# Tuning a nanobody against YcgR

The target is the flagellar brake protein YcgR from Aquisalimonas: MVEEGSAPEDGDRFTLTHQPDIVAVLRQLARRPELITAYFNQGRESINTAVVRVDPDRGELDLDPGPEPDVNRRALAAGSLVCMARENNVSVRFRVNTVREKESKDGTVFRAPLPDSLYRLQRREYFRVPTAVAKPVTCRIPTDDGETYTFRAMDLSLGGIGIIDASMDLSLSLRDVFSNCEVEIPGSSPLVMDLEVRNISRHMFRDGTVGRRVGLAFRNLSTNGSTLLQRYLQRLQIAQRSTQPDFD

The starting nanobody, numbered sequentially like the target: QVQLQESGGGLVQPGGSLRLSCSASGSLSNSIFVGWYRQALGKQRELVANIFGGGFTFYIDSVKGRFTISRDNAKNMVYLQMNSLKPEDTAVYFCNARRAIGGNGGEDVDYWGQGTQVTVSS

This is the structural model for those sequences.
Amino acid sequence: MVEEGSAPEDGDRFTLTHQPDIVAVLRQLARRPELITAYFNQGRESINTAVVRVDPDRGELDLDPGPEPDVNRRALAAGSLVCMARENNVSVRFRVNTVREKESKDGTVFRAPLPDSLYRLQRREYFRVPTAVAKPVTCRIPTDDGETYTFRAMDLSLGGIGIIDASMDLSLSLRDVFSNCEVEIPGSSPLVMDLEVRNISRHMFRDGTVGRRVGLAFRNLSTNGSTLLQRYLQRLQIAQRSTQPDFD
Amino acid sequence: QVQLQESGGGLVQPGGSLRLSCSASGSLSNSIFVGWYRQALGKQRELVANIFGGGFTFYIDSVKGRFTISRDNAKNMVYLQMNSLKPEDTAVYFCNARRAIGGNGGEDVDYWGQGTQVTVSS
């Protein structure tokens, strides 16, 4: 069994249950292909494998078996595998049940029904992408007294936003939650969510004035909002990429 | 750490055959997959074929039926038999191995050879 530290608190937010979305993720894992570690026997045993085929018409997927026959026999006897993968900064977890060994012209595979659900967390939730100066991202925070405070974002991730605050007019304490905030990203409808203050630090502006950088975690961001944000972050990272040769 | 070395490239006429070999300085049995990529002049490197740790093989459509990948774990060798070669197969061919490293979480490392030139021309 994988220990408690591998079970993220926000799992339900990132769990896909719509088959076309699940198929898209599995096909993405198969393209390079990506490493999958498949666990069984209460997490005590595993094989390193990959998705080698996804067949949505039959509702099945195929995995490469492990290299050792004895381990493969125990995996088949377990009948269920907990599969974990990382693709760059994306963490994927899913369970396959009713695992069977099948022969094909391309080799032996482990065949199973498509999973009913799939956890997909962009690891970049913690990885922050600097925003573009020419096309700013703004964060609007309404307060109970009817005021709305507007801030420029310095950076953005799937799980939060870093803002800069020169005026320091808004009262902020760690763990404060602001409801019905809006984050405006270029080319999209404003994203609506609640924001929780997670850190406050000093920020020195270029003119020497001292303000603060505030790290805010997203709460109650819709699935649609999260999808729009993910697309924007991908575009932003592509535009900023300058050092990695394209080897795929 | 694994070092990969390709051999077997060369000049061949259309319709001809070549067999590429890839030797590894360490065990390939721990590899998730071993495979061949190619890079034609002015193009991006592309996957050609893989053989996985459990023996499953994959080929891109343009080489399916003409190329055969195989491995010999005892000798730490991977082979690519290329038959019915076409001018569009002209490229530098690279051997690749991907190995899992570390524990939980599915971390991996790619190892690459230096490449061997294959030229198919009349």

Every structure and binding outcome here is a computed prediction, untested by experiment.

## Mutant 1

True or false: changing the binder's Arg98 to Tyr weakens predicted binding relative to the starting design, our baseline? True, and severely: no reliable pose emerges. In CDR3, Arg98 hydrogen-bonds to the target's Pro33 backbone and forms a salt bridge with its Glu34, despite the like-charged Arg32 nearby. Tyrosine lacks arginine's charge and flexibility, which may explain the loss.

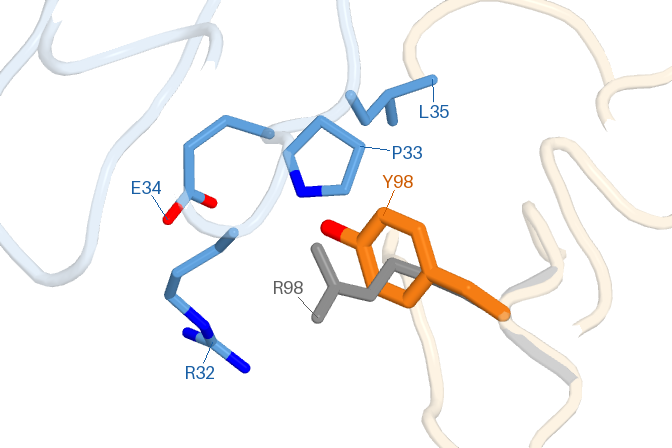
Arg98 to Tyr, laid onto the earlier pose by target Arg32, Pro33 and Glu34, with the old side chain gray, the new orange and the target blue. Each close-up shows one of several predicted models, with close polar atoms joined by dashes; the text counts only contacts that most of the models share.

## Mutant 2

Do Phe56 to Met, Arg98 to Phe and Asn104 to Gly improve predicted binding? No, they make it far worse, leaving no trustworthy pose. Phe56 had packed around the target's Val52 and Val109, and Asn104 had hydrogen-bonded to its Tyr39. Losing Arg98 again is a plausible cause, though not an isolated one.

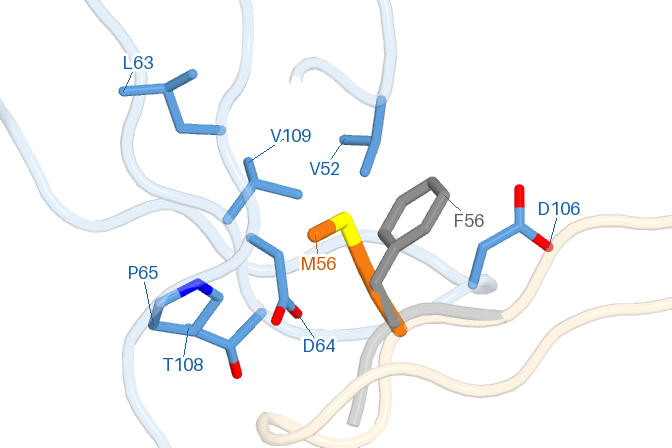
Phe56 to Met, laid onto the earlier pose near target Val52, Asp64 and Val109.

## Mutant 3

With Phe56 to Val, is the binder expected to hold on as well as before? Yes, and even better, so this becomes the baseline. In CDR2, valine keeps contact with the target's Val52 and Gly107, while its backbone hydrogen bond moves from Asp64 to Asp106.

The pose shifts: binder Gly54 swaps its backbone partner from target Pro65 to Thr108, Ala100 reaches target Asn48, and Thr57 loses its bonds to target Asp106. The smaller side chain may let the loop settle more favorably.

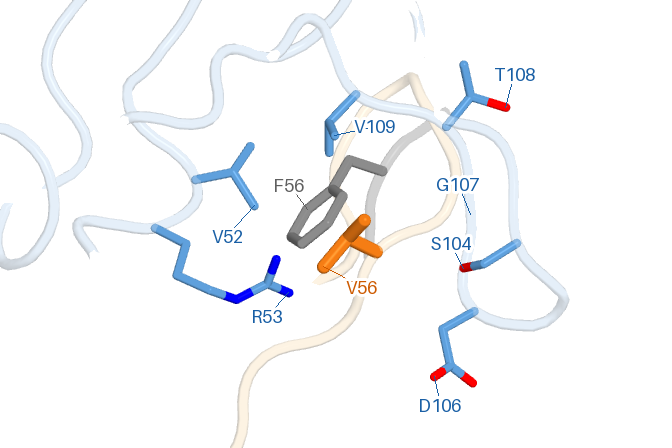
Phe56 to Val near target Val52, Asp106 and Gly107.

## Mutant 4

Would you keep Gly54 to Leu or drop it? Drop it; predicted binding suffers badly, with no dependable pose. Gly54 makes backbone hydrogen bonds to the target's Asp64 and Thr108, and such a close approach probably leaves little room for a side chain.

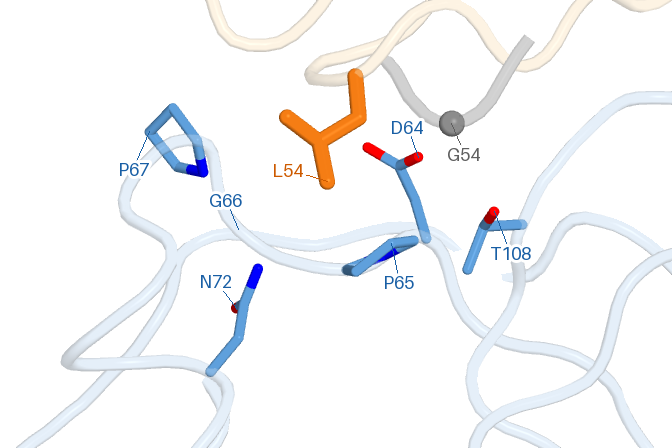
Gly54 to Leu near target Asp64, Pro65 and Thr108.

## Mutant 5

True or false: Phe33 to Ala, Val56 to Ile and Glu107 to Ile together loosen predicted binding? True, so the baseline stays. Ala33 still meets the target's Pro33, and position 107 still just grazes its Leu35. Ile56 reaches target Val109 but loses Val52 and the backbone bond to Asp106, while binder Phe52 leaves target Asp64. CDR2 may fit less well, but the three effects cannot be separated.

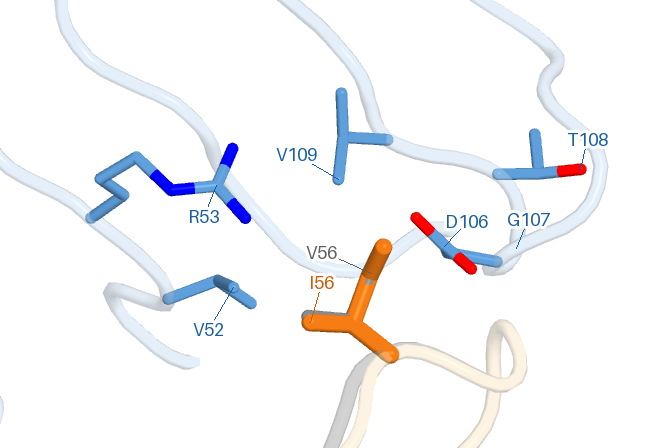
Val56 to Ile near target Val52, Gly107 and Val109.

## Mutant 6

Do Ser29 to Met and Gly105 to Tyr improve predicted binding? Yes, and both enter the baseline. Position 29 only brushes the target's Pro67, before and after. In CDR3, Gly105 skimmed the target's Thr37, Tyr39 and Asn48, whereas tyrosine packs against its Met84 and Ala85. A broad ring covering nonpolar surface is the likelier explanation, although neither change is tested alone.

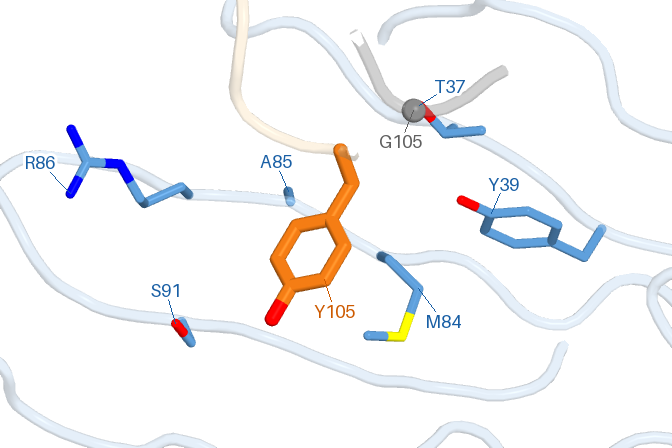
Gly105 to Tyr near target Tyr39, Met84 and Ala85.

## Mutant 7

With Ser27 to Tyr, does the modelled binder hold on as well as before? No, it holds on far less well. Neither residue at this CDR1 position touches the target steadily, so direct contacts offer no explanation. The pose does shift, taking binder Ile32 off target Leu35 and Asn48, and moving binder Phe33 from target Pro33 to Leu35.

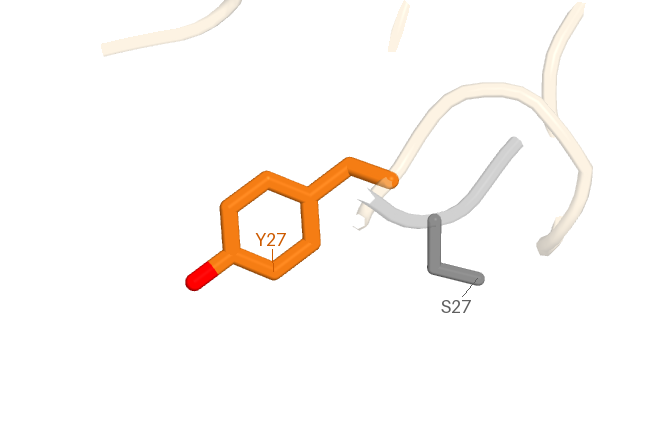
Ser27 to Tyr, with the old binder laid onto the new pose and no target residue close enough to draw.

## Mutant 8

Would you keep Val56 to Phe with Tyr105 to Pro? Drop the pair; predicted binding suffers. Phenylalanine touches more of the target, including Asp64 and Val109, but binder Gly54 trades target Thr108 for Pro65, reversing the shift in mutant 3. Pro105 keeps target Met84 and gains Tyr39 but loses Ala85. A wider footprint at position 56 need not mean a better fit.

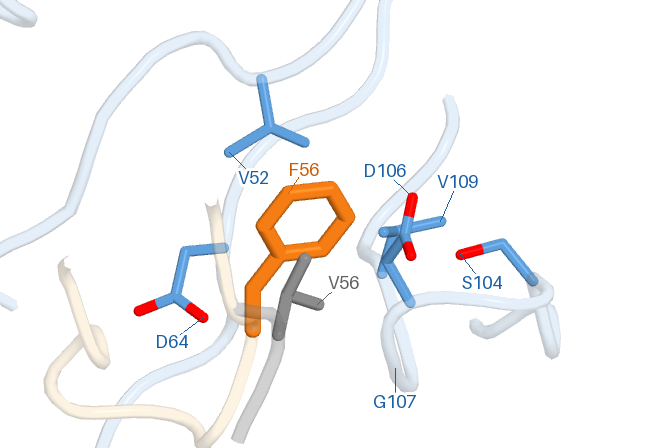
Val56 to Phe near target Val52, Asp64 and Val109, with the old binder laid onto the new pose.

## Mutant 9

True or false: Gly53 to Asp, Thr57 to Ser and Glu107 to Tyr give looser predicted binding? True, by a wide margin, and no credible pose is found. Thr57 and Glu107 had little contact to lose. Gly53's backbone bonds to the target's Asp64, so a second negative charge here could be repelled, though that change is not isolated.

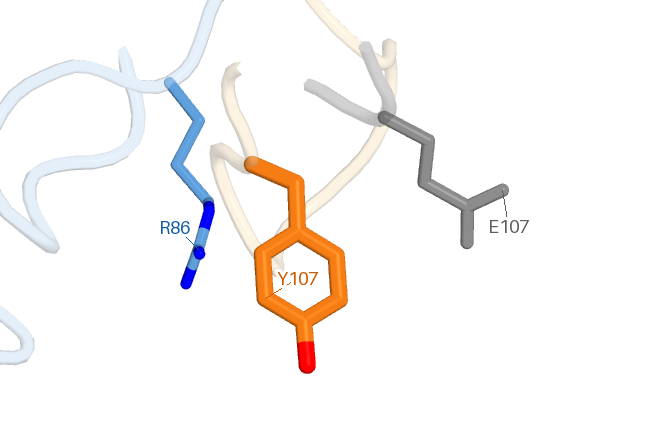
Glu107 to Tyr, laid onto the earlier pose near target Arg86.

## Mutant 10

Do Val56 to Phe, Tyr105 to Ser and Gly106 to Asn improve predicted binding? No, they make it much worse. Ser105 touches the target's Thr37 but gives up Met84 and Ala85, and Asn106 adds only glancing contact. With Phe56 back, Gly54 again loses its bond to target Thr108. Both losses may contribute.

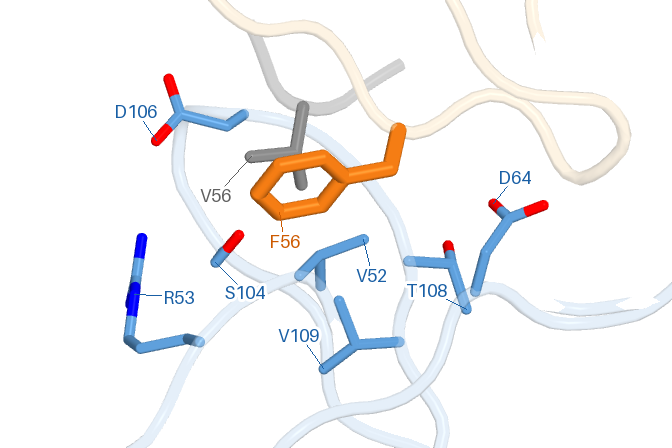
Val56 to Phe near target Val52, Asp106 and Val109.

## Mutant 11

Is the Ala100 to Pro mutant predicted to hold on as well as the baseline? No, its grip is far weaker. Alanine rests against the target's Leu35, which proline scarcely reaches. Proline's rigid backbone may reshape CDR3 and shift the whole binder: Phe52 leaves target Val52, and Gly54 loses target Thr108.

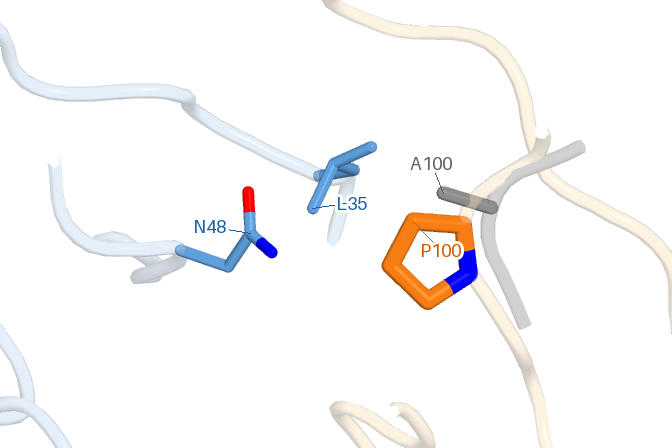
Ala100 to Pro near target Leu35 and Asn48, with the old binder laid onto the new pose.

## Mutant 12

Would you keep Phe52 to His with Tyr105 to Trp? Drop them; predicted binding falls sharply and the pose becomes uncertain. Phe52 spans the target's Pro33, Ala50, Val52 and Asp64, a mostly nonpolar patch that may suit histidine poorly. Tryptophan could also be too bulky beside target Met84 and Ala85.

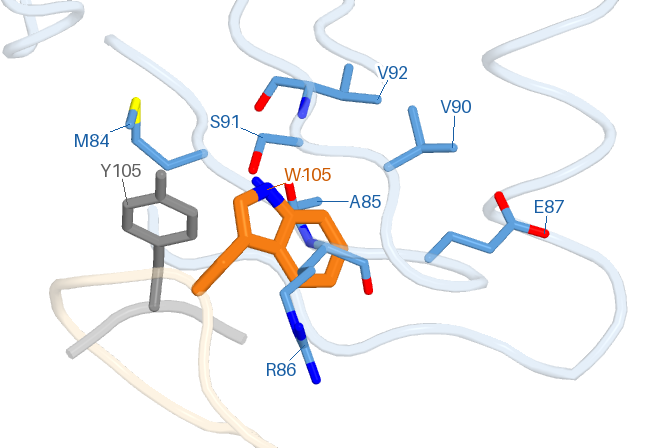
Tyr105 to Trp, laid onto the earlier pose near target Met84, Ala85 and Arg86.

## Mutant 13

True or false: Phe33 to Ile, Ala100 to Thr and Gly106 to Ile weaken predicted binding? True, greatly. There are new contacts: Ile33 adds the target's Leu35, and Ile106 meets its Ile36 and Thr37. However, Thr100 sits against target Asn48 instead of Leu35, and Tyr105 loses target Ala85. The added bulk may displace CDR3.

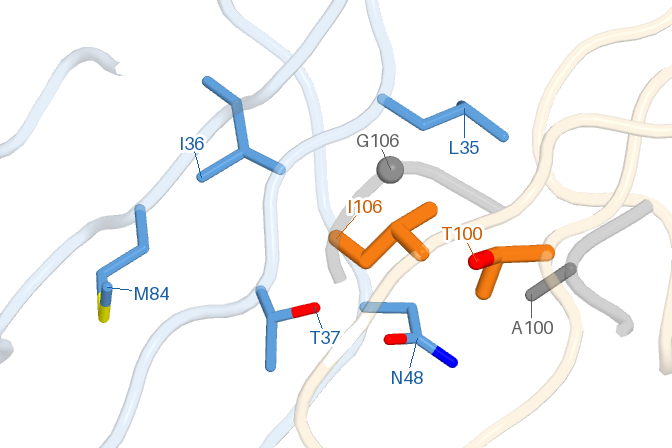
Gly106 to Ile and Ala100 to Thr near target Leu35, Thr37 and Asn48, with the old binder laid onto the new pose.

## Mutant 14

Do Arg98 to Tyr, Ala100 to Pro and Asp108 to Ser improve predicted binding? No, it is far worse, with no convincing pose. The original residues supply a hydrogen bond to the target's Pro33 and packing against its Leu35. The first two changes have each done badly alone, so little can be inferred about Ser108.

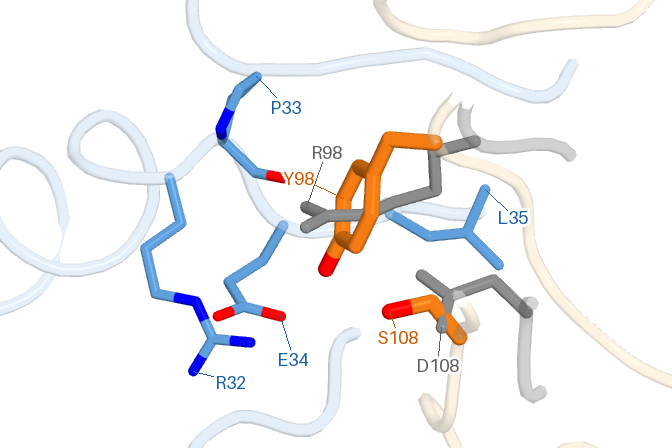
Arg98 to Tyr and Asp108 to Ser, laid onto the earlier pose near target Arg32, Pro33, Glu34 and Leu35.

## Mutant 15

With Ser27 to Tyr, Gly53 to Val and Ile101 to Val, is the binder expected to hold on as well as before? Yes, and even better; all three join the baseline. Val53 keeps the backbone bond to the target's Asp64 and adds nonpolar packing against its Pro67, making it the likeliest contributor. Positions 27 and 101 still make no steady contact. Tyr27 alone was very costly, so its effect may depend on the accompanying changes and shifted pose.

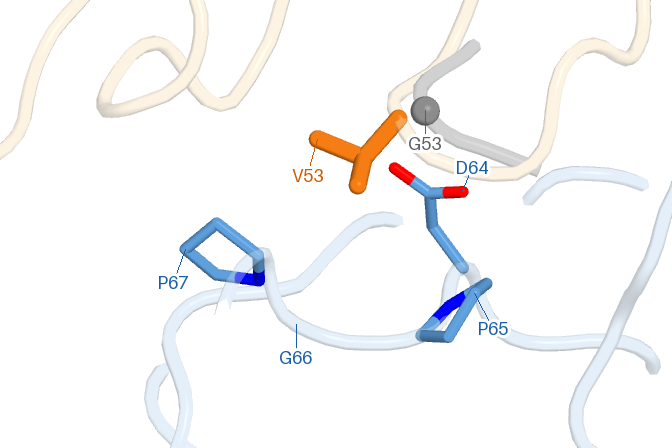
Gly53 to Val near target Asp64, Pro65, Gly66 and Pro67.

## Mutant 16

Would you keep Phe52 to Met with Asn104 to Val? Drop them; predicted binding suffers heavily. Val104 gains a backbone bond to the target's Tyr39, but Met52 loses target Ala50, and Val56 leaves target Gly107. A flexible chain may fill the patch less well than a flat ring, though Val104 could share the blame.

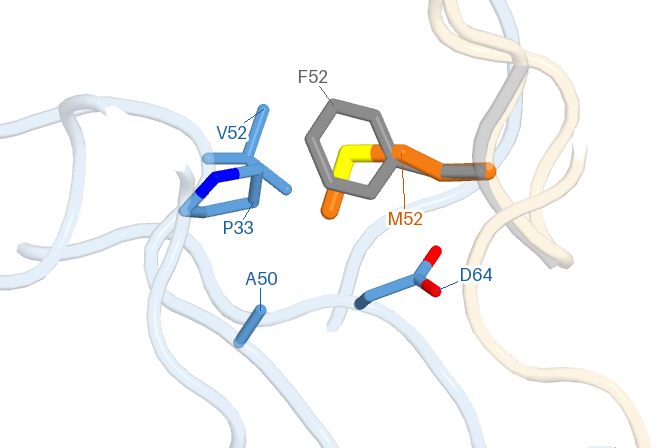
Phe52 to Met near target Pro33, Ala50, Val52 and Asp64, with the old binder laid onto the new pose.

## Mutant 17

True or false: Gly54 to His loosens predicted binding? True, drastically, with no reliable pose. Polar histidine fares like nonpolar leucine, suggesting that space or backbone shape is what matters beside the target's Asp64 and Thr108.

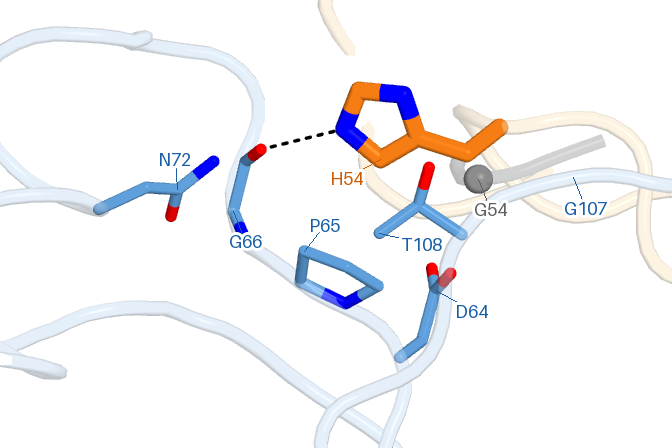
Gly54 to His near target Asp64, Pro65 and Thr108.

## What the predictions favor

Mutant 15 is the best design, with a confidently modelled interface and far better predicted binding than the start. It carries Tyr27, Met29, Val53, Val56, Val101 and Tyr105.

Its sequence: QVQLQESGGGLVQPGGSLRLSCSASGYLMNSIFVGWYRQALGKQRELVANIFVGGVTFYIDSVKGRFTISRDNAKNMVYLQMNSLKPEDTAVYFCNARRAVGGNYGEDVDYWGQGTQVTVSS

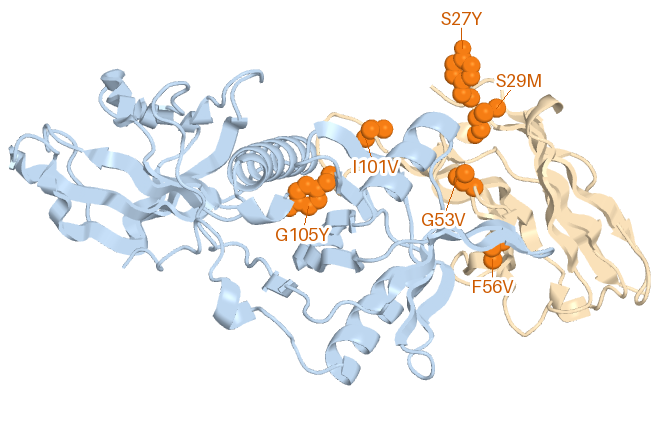
The final complex, with the target pale blue, the binder pale orange and changed side chains as orange spheres.

In CDR2, the predictions favor Phe52 over the target's Pro33, Ala50 and Val52, with compact valines at 53 and 56 against target Pro67 and Val52 respectively. Glycine at 54 appears to let the backbone bond to target Asp64 and Thr108.

In CDR3, they favor Arg98 bonding to the target's Pro33 backbone, a small Ala100 against its Leu35, and Tyr105 across its Thr37, Tyr39, Met84 and Ala85. The binder's Ile32 and Asp108 also rest on Leu35, and its Phe33 on Pro33.

The clearest things to avoid are bulk at 54, an aromatic at 98, proline at 100 and phenylalanine at 56. Replacing Phe52 or Tyr105, or putting an acid at 53, also looks unfavorable, though that evidence comes only from combined changes.